# Stepwise mutation of a minibinder against the ARID3A ARID domain

The target was the ARID domain of human AT-rich interactive domain-containing protein 3A (ARID3A).

Target sequence: DPKRKEFLDDLFSFMQKRGTPVNRIPIMAKQVLDLFMLYVLVTEKGGLVEVINKKLWREITKGLNLPTSITSAAFTLRTQYMKYLYPYECEKR

Starting binder sequence: GPEEVLEEMRAMEREFPEVMRPMMRLIRRGPRRNRRRIERLARGLPEDIREVFLELLDKYMRAL

Backbone model:
Amino acid sequence: DPKRKEFLDDLFSFMQKRGTPVNRIPIMAKQVLDLFMLYVLVTEKGGLVEVINKKLWREITKGLNLPTSITSAAFTLRTQYMKYLYPYECEKR
Amino acid sequence: GPEEVLEEMRAMEREFPEVMRPMMRLIRRGPRRNRRRIERLARGLPEDIREVFLELLDKYMRAL
Repeated sequence: DPKRKEFLDDLFSFMQKRGTPVNRIPIMAKQVLDLFMLYVLVTEKGGLVEVINKKLWREITKGLNLPTSITSAAFTLRTQYMKYLYPYECEKR
Repeated sequence: GPEEVLEEMRAMEREFPEVMRPMMRLIRRGPRRNRRRIERLARGLPEDIREVFLELLDKYMRAL
């Protein structure tokens, strides 16, 4: 998907210029976390603050094809989004 | 299993050490007898994170 590559290149460049490079992408359920889909799903819901306020992490987890039986998924997705994607979300707003 | 749930709680401890560390000590000593103290301390977590933690604690206690 060319949009995925364009996104990842832009994100990594932005975060490196910001002094917070994306050095490691976390693994969830033995899969590398799909930062592109995470960003798409969260921004479709109105952004990080909206997802937190409306408690939408279970829906996001499903959209990522991750097991909903992982109780800490909401915590992990929230912290990884805050760390790697929220500054980018704010830049693109 | 209980070890997997404990690892999820340790991941939370790495992100929220000031609140989680004393709670983890109480969990190791006896989560049932210390439940009310743990819930009181959990008020130091953001609300959405606290909900996840309490669900993990319940899951851990059921697995013991």

All complexes were modelled and all binding outcomes were predicted from them, with nothing measured experimentally.

## The surface around target F75 and K55

Step 1 introduced F16M in a binder loop, where the phenylalanine had rested against target F75. With this mutation, predicted binding went up slightly. M16 kept the F75 contact, and binder V52 now met target T71. A flexible hydrophobic side chain may have let the surfaces settle together more easily than a rigid ring did. The variant became the template, the best design so far and the basis for further mutation.

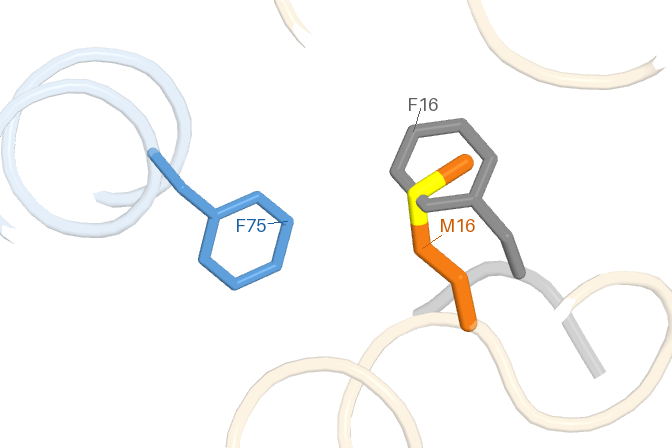
F16M beside target F75, with the old side chain in gray, the new one in orange and the target residue in blue. These views use one predicted model apiece and draw its polar contacts as dashes; some don't hold up in repeat predictions, and the text doesn't count them.

Step 2 made I49F+V52T+Y60F in binder helix 4. I49 had packed against target F75 and R78, and V52 against target T71, while Y60 had no persistent contact. Predicted engagement of the target was essentially unchanged, and the template was retained. F49 added target T79 and T52 added target S72, but binder M16 left F75, binder D48 stopped packing against R78, and binder E51 lost its salt bridge to target K55. The gains and losses may have cancelled.

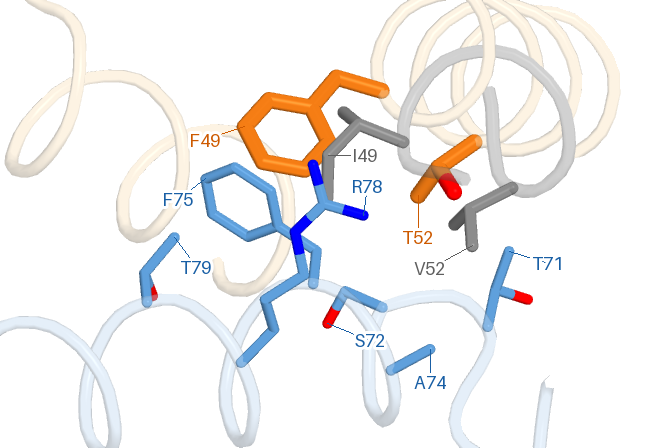
I49F+V52T with target T71, S72, A74, F75, R78 and T79.

Step 3 tested E51Q in helix 4, where the glutamate had lain against target K55 in a salt bridge. Compared with the template, E51Q was predicted to roughly preserve affinity, and it was not carried forward. Q51 hydrogen-bonded to K55, suggesting that a neutral polar partner served this lysine about as well as a charged one.

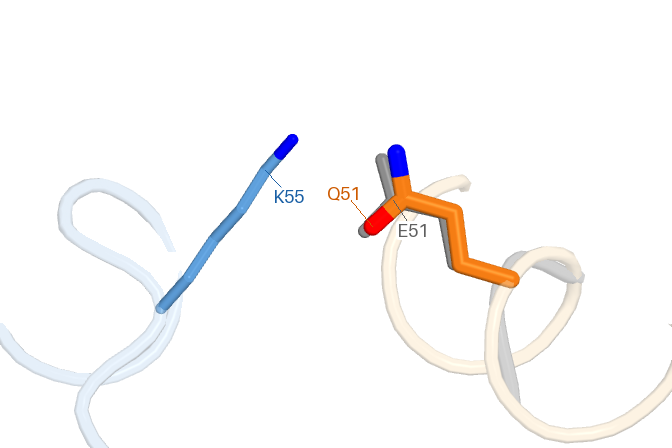
E51Q beside target K55.

## The binder face opposite target T71, F75 and R78

Step 4 combined D48R+V52H+E55S in helix 4. D48 had packed and formed a salt bridge with target R78, while V52 and E55 had both touched target T71. The mutations left a far weaker predicted binder and were discarded. The model could not place the variant reliably. Repulsion between binder R48 and target R78 was a plausible cause, as was disturbed packing at T71, but the effects could not be separated.

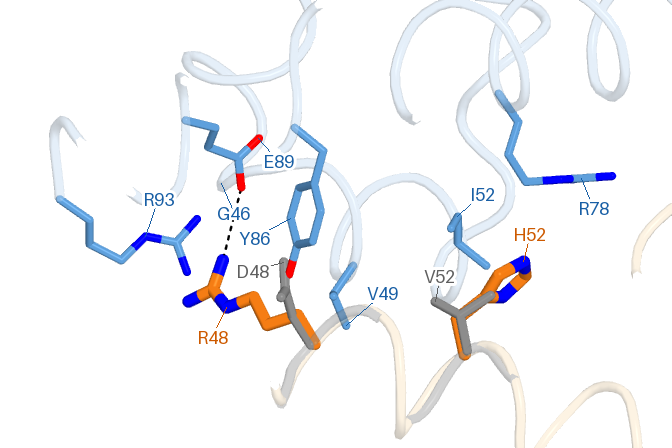
D48R+V52H, with the old binder overlaid on the new pose, and target G46, V49, I52, R78, Y86, E89 and R93.

Step 5 made I49V, shortening the helix 4 side chain that sat against target F75 and R78. Against the template, I49V won on predicted binding and was adopted. V49 kept both partners, so the contacts alone did not explain the gain. The smaller hydrophobic group may simply have fitted more comfortably.

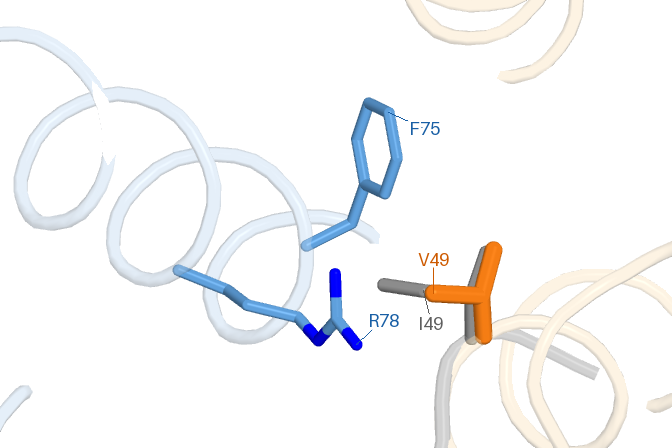
I49V with target F75 and R78.

Step 6 introduced E4A+E15A+V52I. In helix 1, E4 had no lasting contact, whereas E15 had leaned on target F75 and formed a salt bridge with target K83. V52 in helix 4 had touched target T71. The variant showed a large loss in predicted affinity and was set aside. No dependable binding geometry emerged. Alanine at position 15 offered neither the reach nor the charge of glutamate, a possible cause that this step did not isolate.

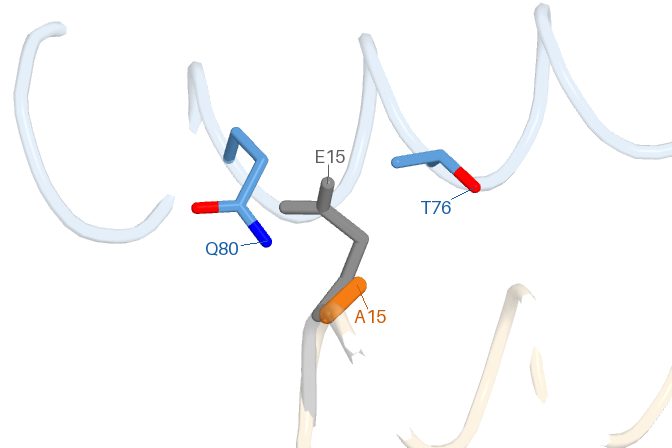
E15A, with the old binder overlaid on the new pose, and target T76 and Q80.

Step 7 made G1S+V52I, changing the binder's N-terminal residue, which had no stable contact, and the valine against target T71. With these mutations, predicted binding rose slightly, and both entered the template. S1 remained uninvolved, while binder I52 reached target A74 and F75 as well as T71. Its extra carbon probably extended the hydrophobic packing. The result also suggested that the loss in step 6 had involved the alanines rather than V52I alone.

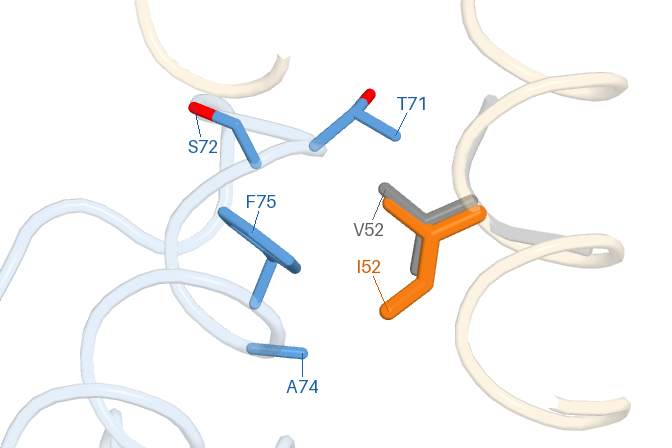
V52I with target T71, S72, A74 and F75.

## The supporting helix and the region around target S69

Step 8 tested M23I in helix 2, at a position without sustained target contact. Predicted engagement waned slightly, and the template was kept. I23 also stayed off the target. Binder E47 gained a salt bridge to target K55, and binder E55 a hydrogen bond to target T71. However, binder E8 and K59 lost hydrogen bonds to the target backbone at T71 and S69, respectively, and binder D48 left target I52. The branched side chain may have shifted the binder's helices, altering the interface indirectly.

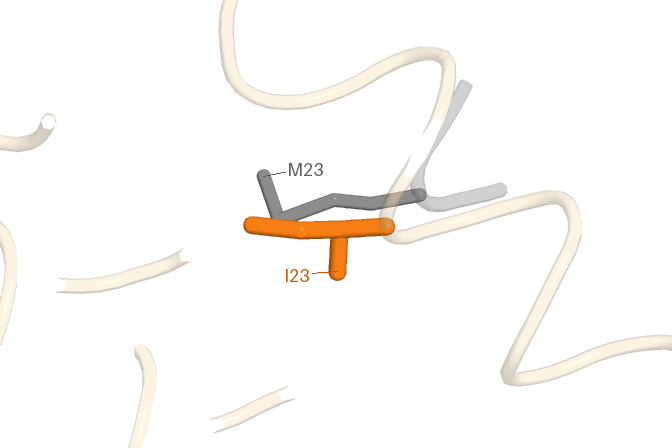
M23I, with no target residue near enough to be drawn.

Step 9 made K59N in helix 4, where the lysine had hydrogen-bonded to target T71 and the backbone of target S69. Compared with the template, K59N was predicted to reduce affinity sharply, and it was dropped. N59 only grazed T71. Binder E8 lost its hydrogen bonds to target T71 and S72, instead meeting target A73 and the F75 backbone, while binder E4 touched target T68. Asparagine was probably too short to replace the lysine's bonds, allowing the binder to slip.

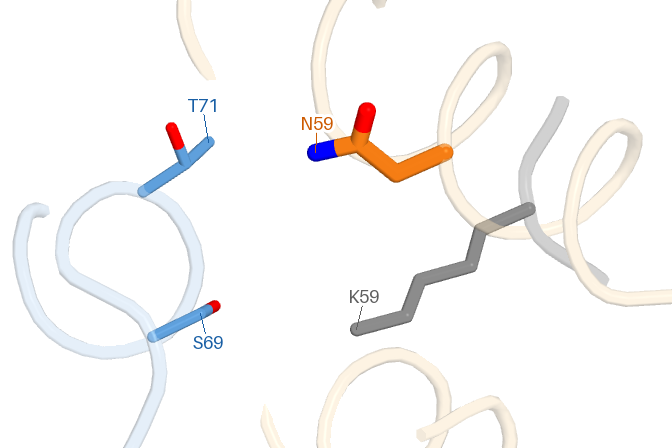
K59N with target S69 and T71.

## Binder helix 1 and its adjoining loop

Step 10 introduced A11L+M16W+E51W. A11 in helix 1 had just brushed target F75, loop residue M16 had packed against it, and E51 in helix 4 had formed a salt bridge with target K55. The mutations left a much weaker binder in the prediction and were not kept. The complex was too uncertain to assign contacts. Two larger side chains near F75 may have crowded it, although W51 could also have contributed.

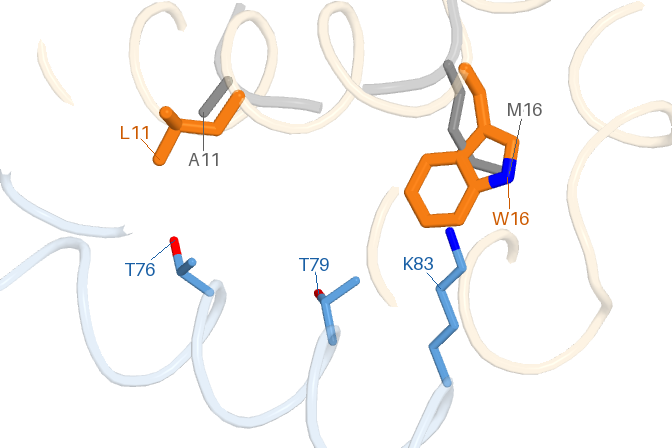
A11L+M16W, with the old binder overlaid on the new pose, and target T76, T79 and K83.

Step 11 tested A11F+R14E+V49F. In helix 1, A11 had lain at the edge of target F75 and R14 had no regular partner, while V49 in helix 4 had contacted target F75 and R78. Against the template, the variant lost heavily on predicted binding and was discarded. Its placement on the target was unresolved. Because F49 had been tolerated in the combination of step 2, crowding by F11, alone or together with F49, seemed plausible. An effect of the charge reversal was not excluded.

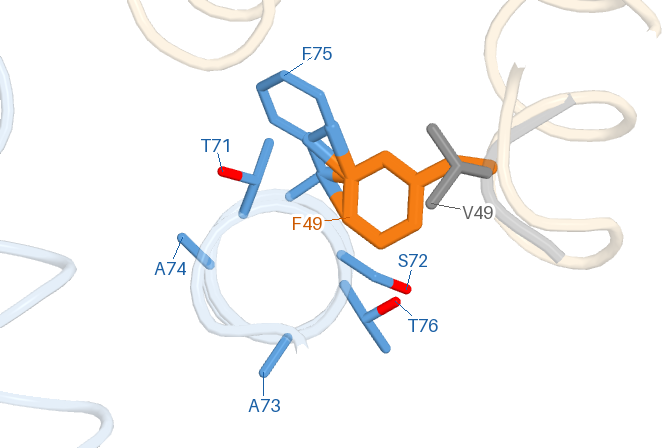
V49F, with the old binder overlaid on the new pose, and target residues T71 through T76.

Step 12 made E15Y+M16E+P31A. E15 had rested on target F75 and T79, and M16 on F75, while loop residue P31 had no persistent contact. The variant showed a large loss in computed affinity, so the template stood. Y15 kept both contacts and added a hydrogen bond to target Q80, and E16 still touched F75, but binder I52 left target T71. Position 16 had accommodated phenylalanine and methionine, so a charge there may have been costly to shield from water, though no single mutation could be blamed.

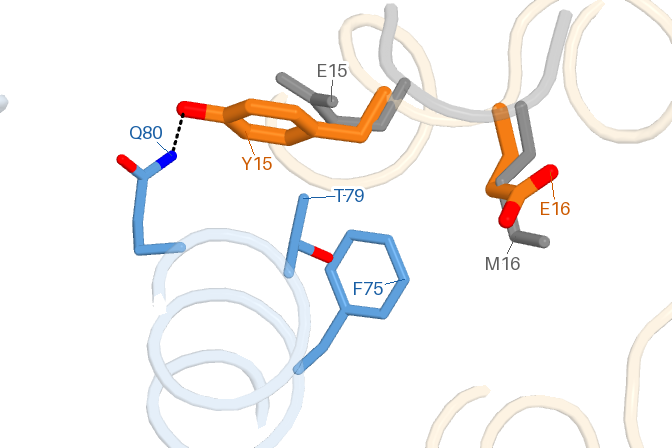
E15Y+M16E with target F75, T79 and Q80.

## Binder positions outside the contact face

Step 13 combined E3R+V5L in helix 1 with R50E in helix 4. None of the original residues had consistently touched the target. With these mutations, predicted binding went up slightly, and the variant became the template. The new residues made no stable contacts either, but binder P46 now packed against target R78 and binder D48 hydrogen-bonded to target W57. Binder E51 lost its salt bridge to target K55, and binder K59 its bond to the target S69 backbone. The benefit was presumably indirect, through internal packing or charge distribution.

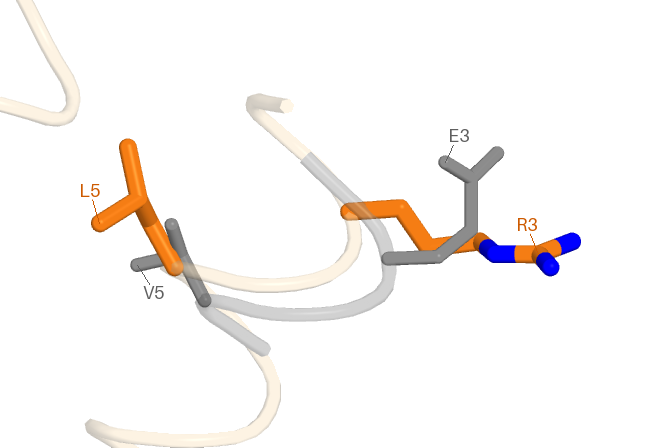
E3R+V5L, with no target residue near enough to be drawn.

Step 14 introduced I27V+M61I in helices 2 and 4, where neither residue had a lasting target contact. Predicted engagement waned, and the pair was not adopted. Both positions stayed off the target. Salt bridges returned from binder E15 and E51 to target K83 and K55, respectively, but the contacts gained in step 13 disappeared and binder I52 left target T71. Altered packing within the binder may have displaced helix 4.

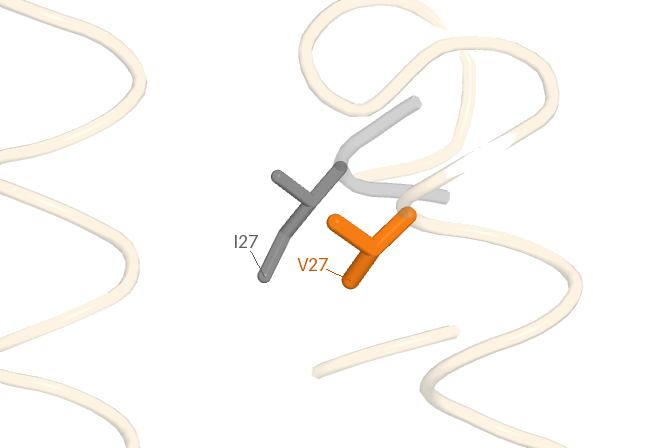
I27V, with no target residue within drawing range.

Step 15 tested L6M+I27V in helices 1 and 2, again at positions without sustained contact. Compared with the template, the pair was predicted to leave affinity about the same, and it was not carried forward. Neither new residue engaged the target. This made M61I the likelier cause of the loss in step 14, unless L6M had compensated for I27V.

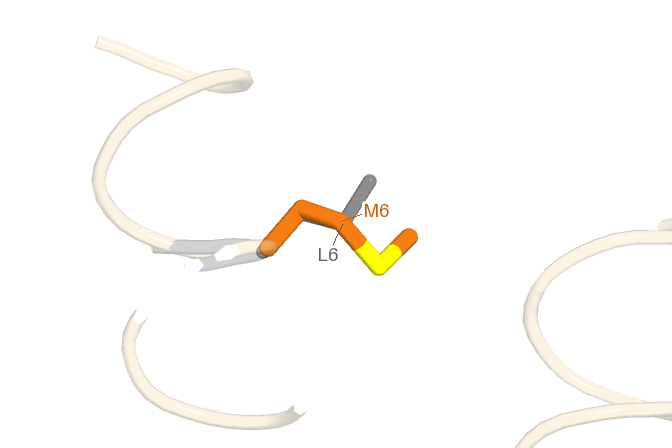
L6M, with no target residue close enough to be shown.

## The interface as a whole

The best design came from step 13 and carried G1S+E3R+V5L+F16M+I49V+R50E+V52I. It was predicted to bind far better than the starting design, with moderate confidence in its modelled interface.

Final binder sequence: SPRELLEEMRAMEREMPEVMRPMMRLIRRGPRRNRRRIERLARGLPEDVEEIFLELLDKYMRAL

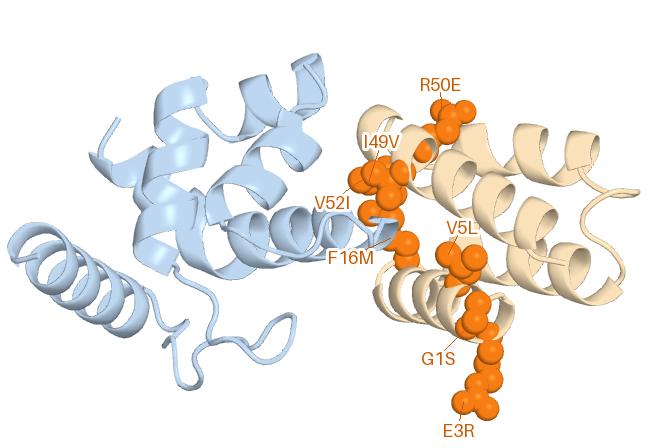
The final complex, with the target in pale blue, the binder in pale orange and side chains that differ from the start as orange spheres.

The predictions favored medium or small hydrophobic side chains around target F75, supplied by binder M12, M16, V49 and I52, with the aliphatic part of binder E15 alongside. Binder I52, E55 and L56 covered target T71. Polar contacts framed this patch: binder E8 hydrogen-bonded to target T71 and S72, binder D48 paired with target R78 and bonded to target W57, binder E55 paired with target R58, and the long binder K59 reached T71. A charge at binder position 51 appeared dispensable.

The predictions argued against shortening binder K59 to asparagine and, less strongly, against isoleucine at binder position 23 and probably 61. On the evidence of combined mutations only, they also disfavored added bulk at binder position 11, tryptophan or glutamate at 16, alanine at 15, and a positive charge at 48 opposite target R78.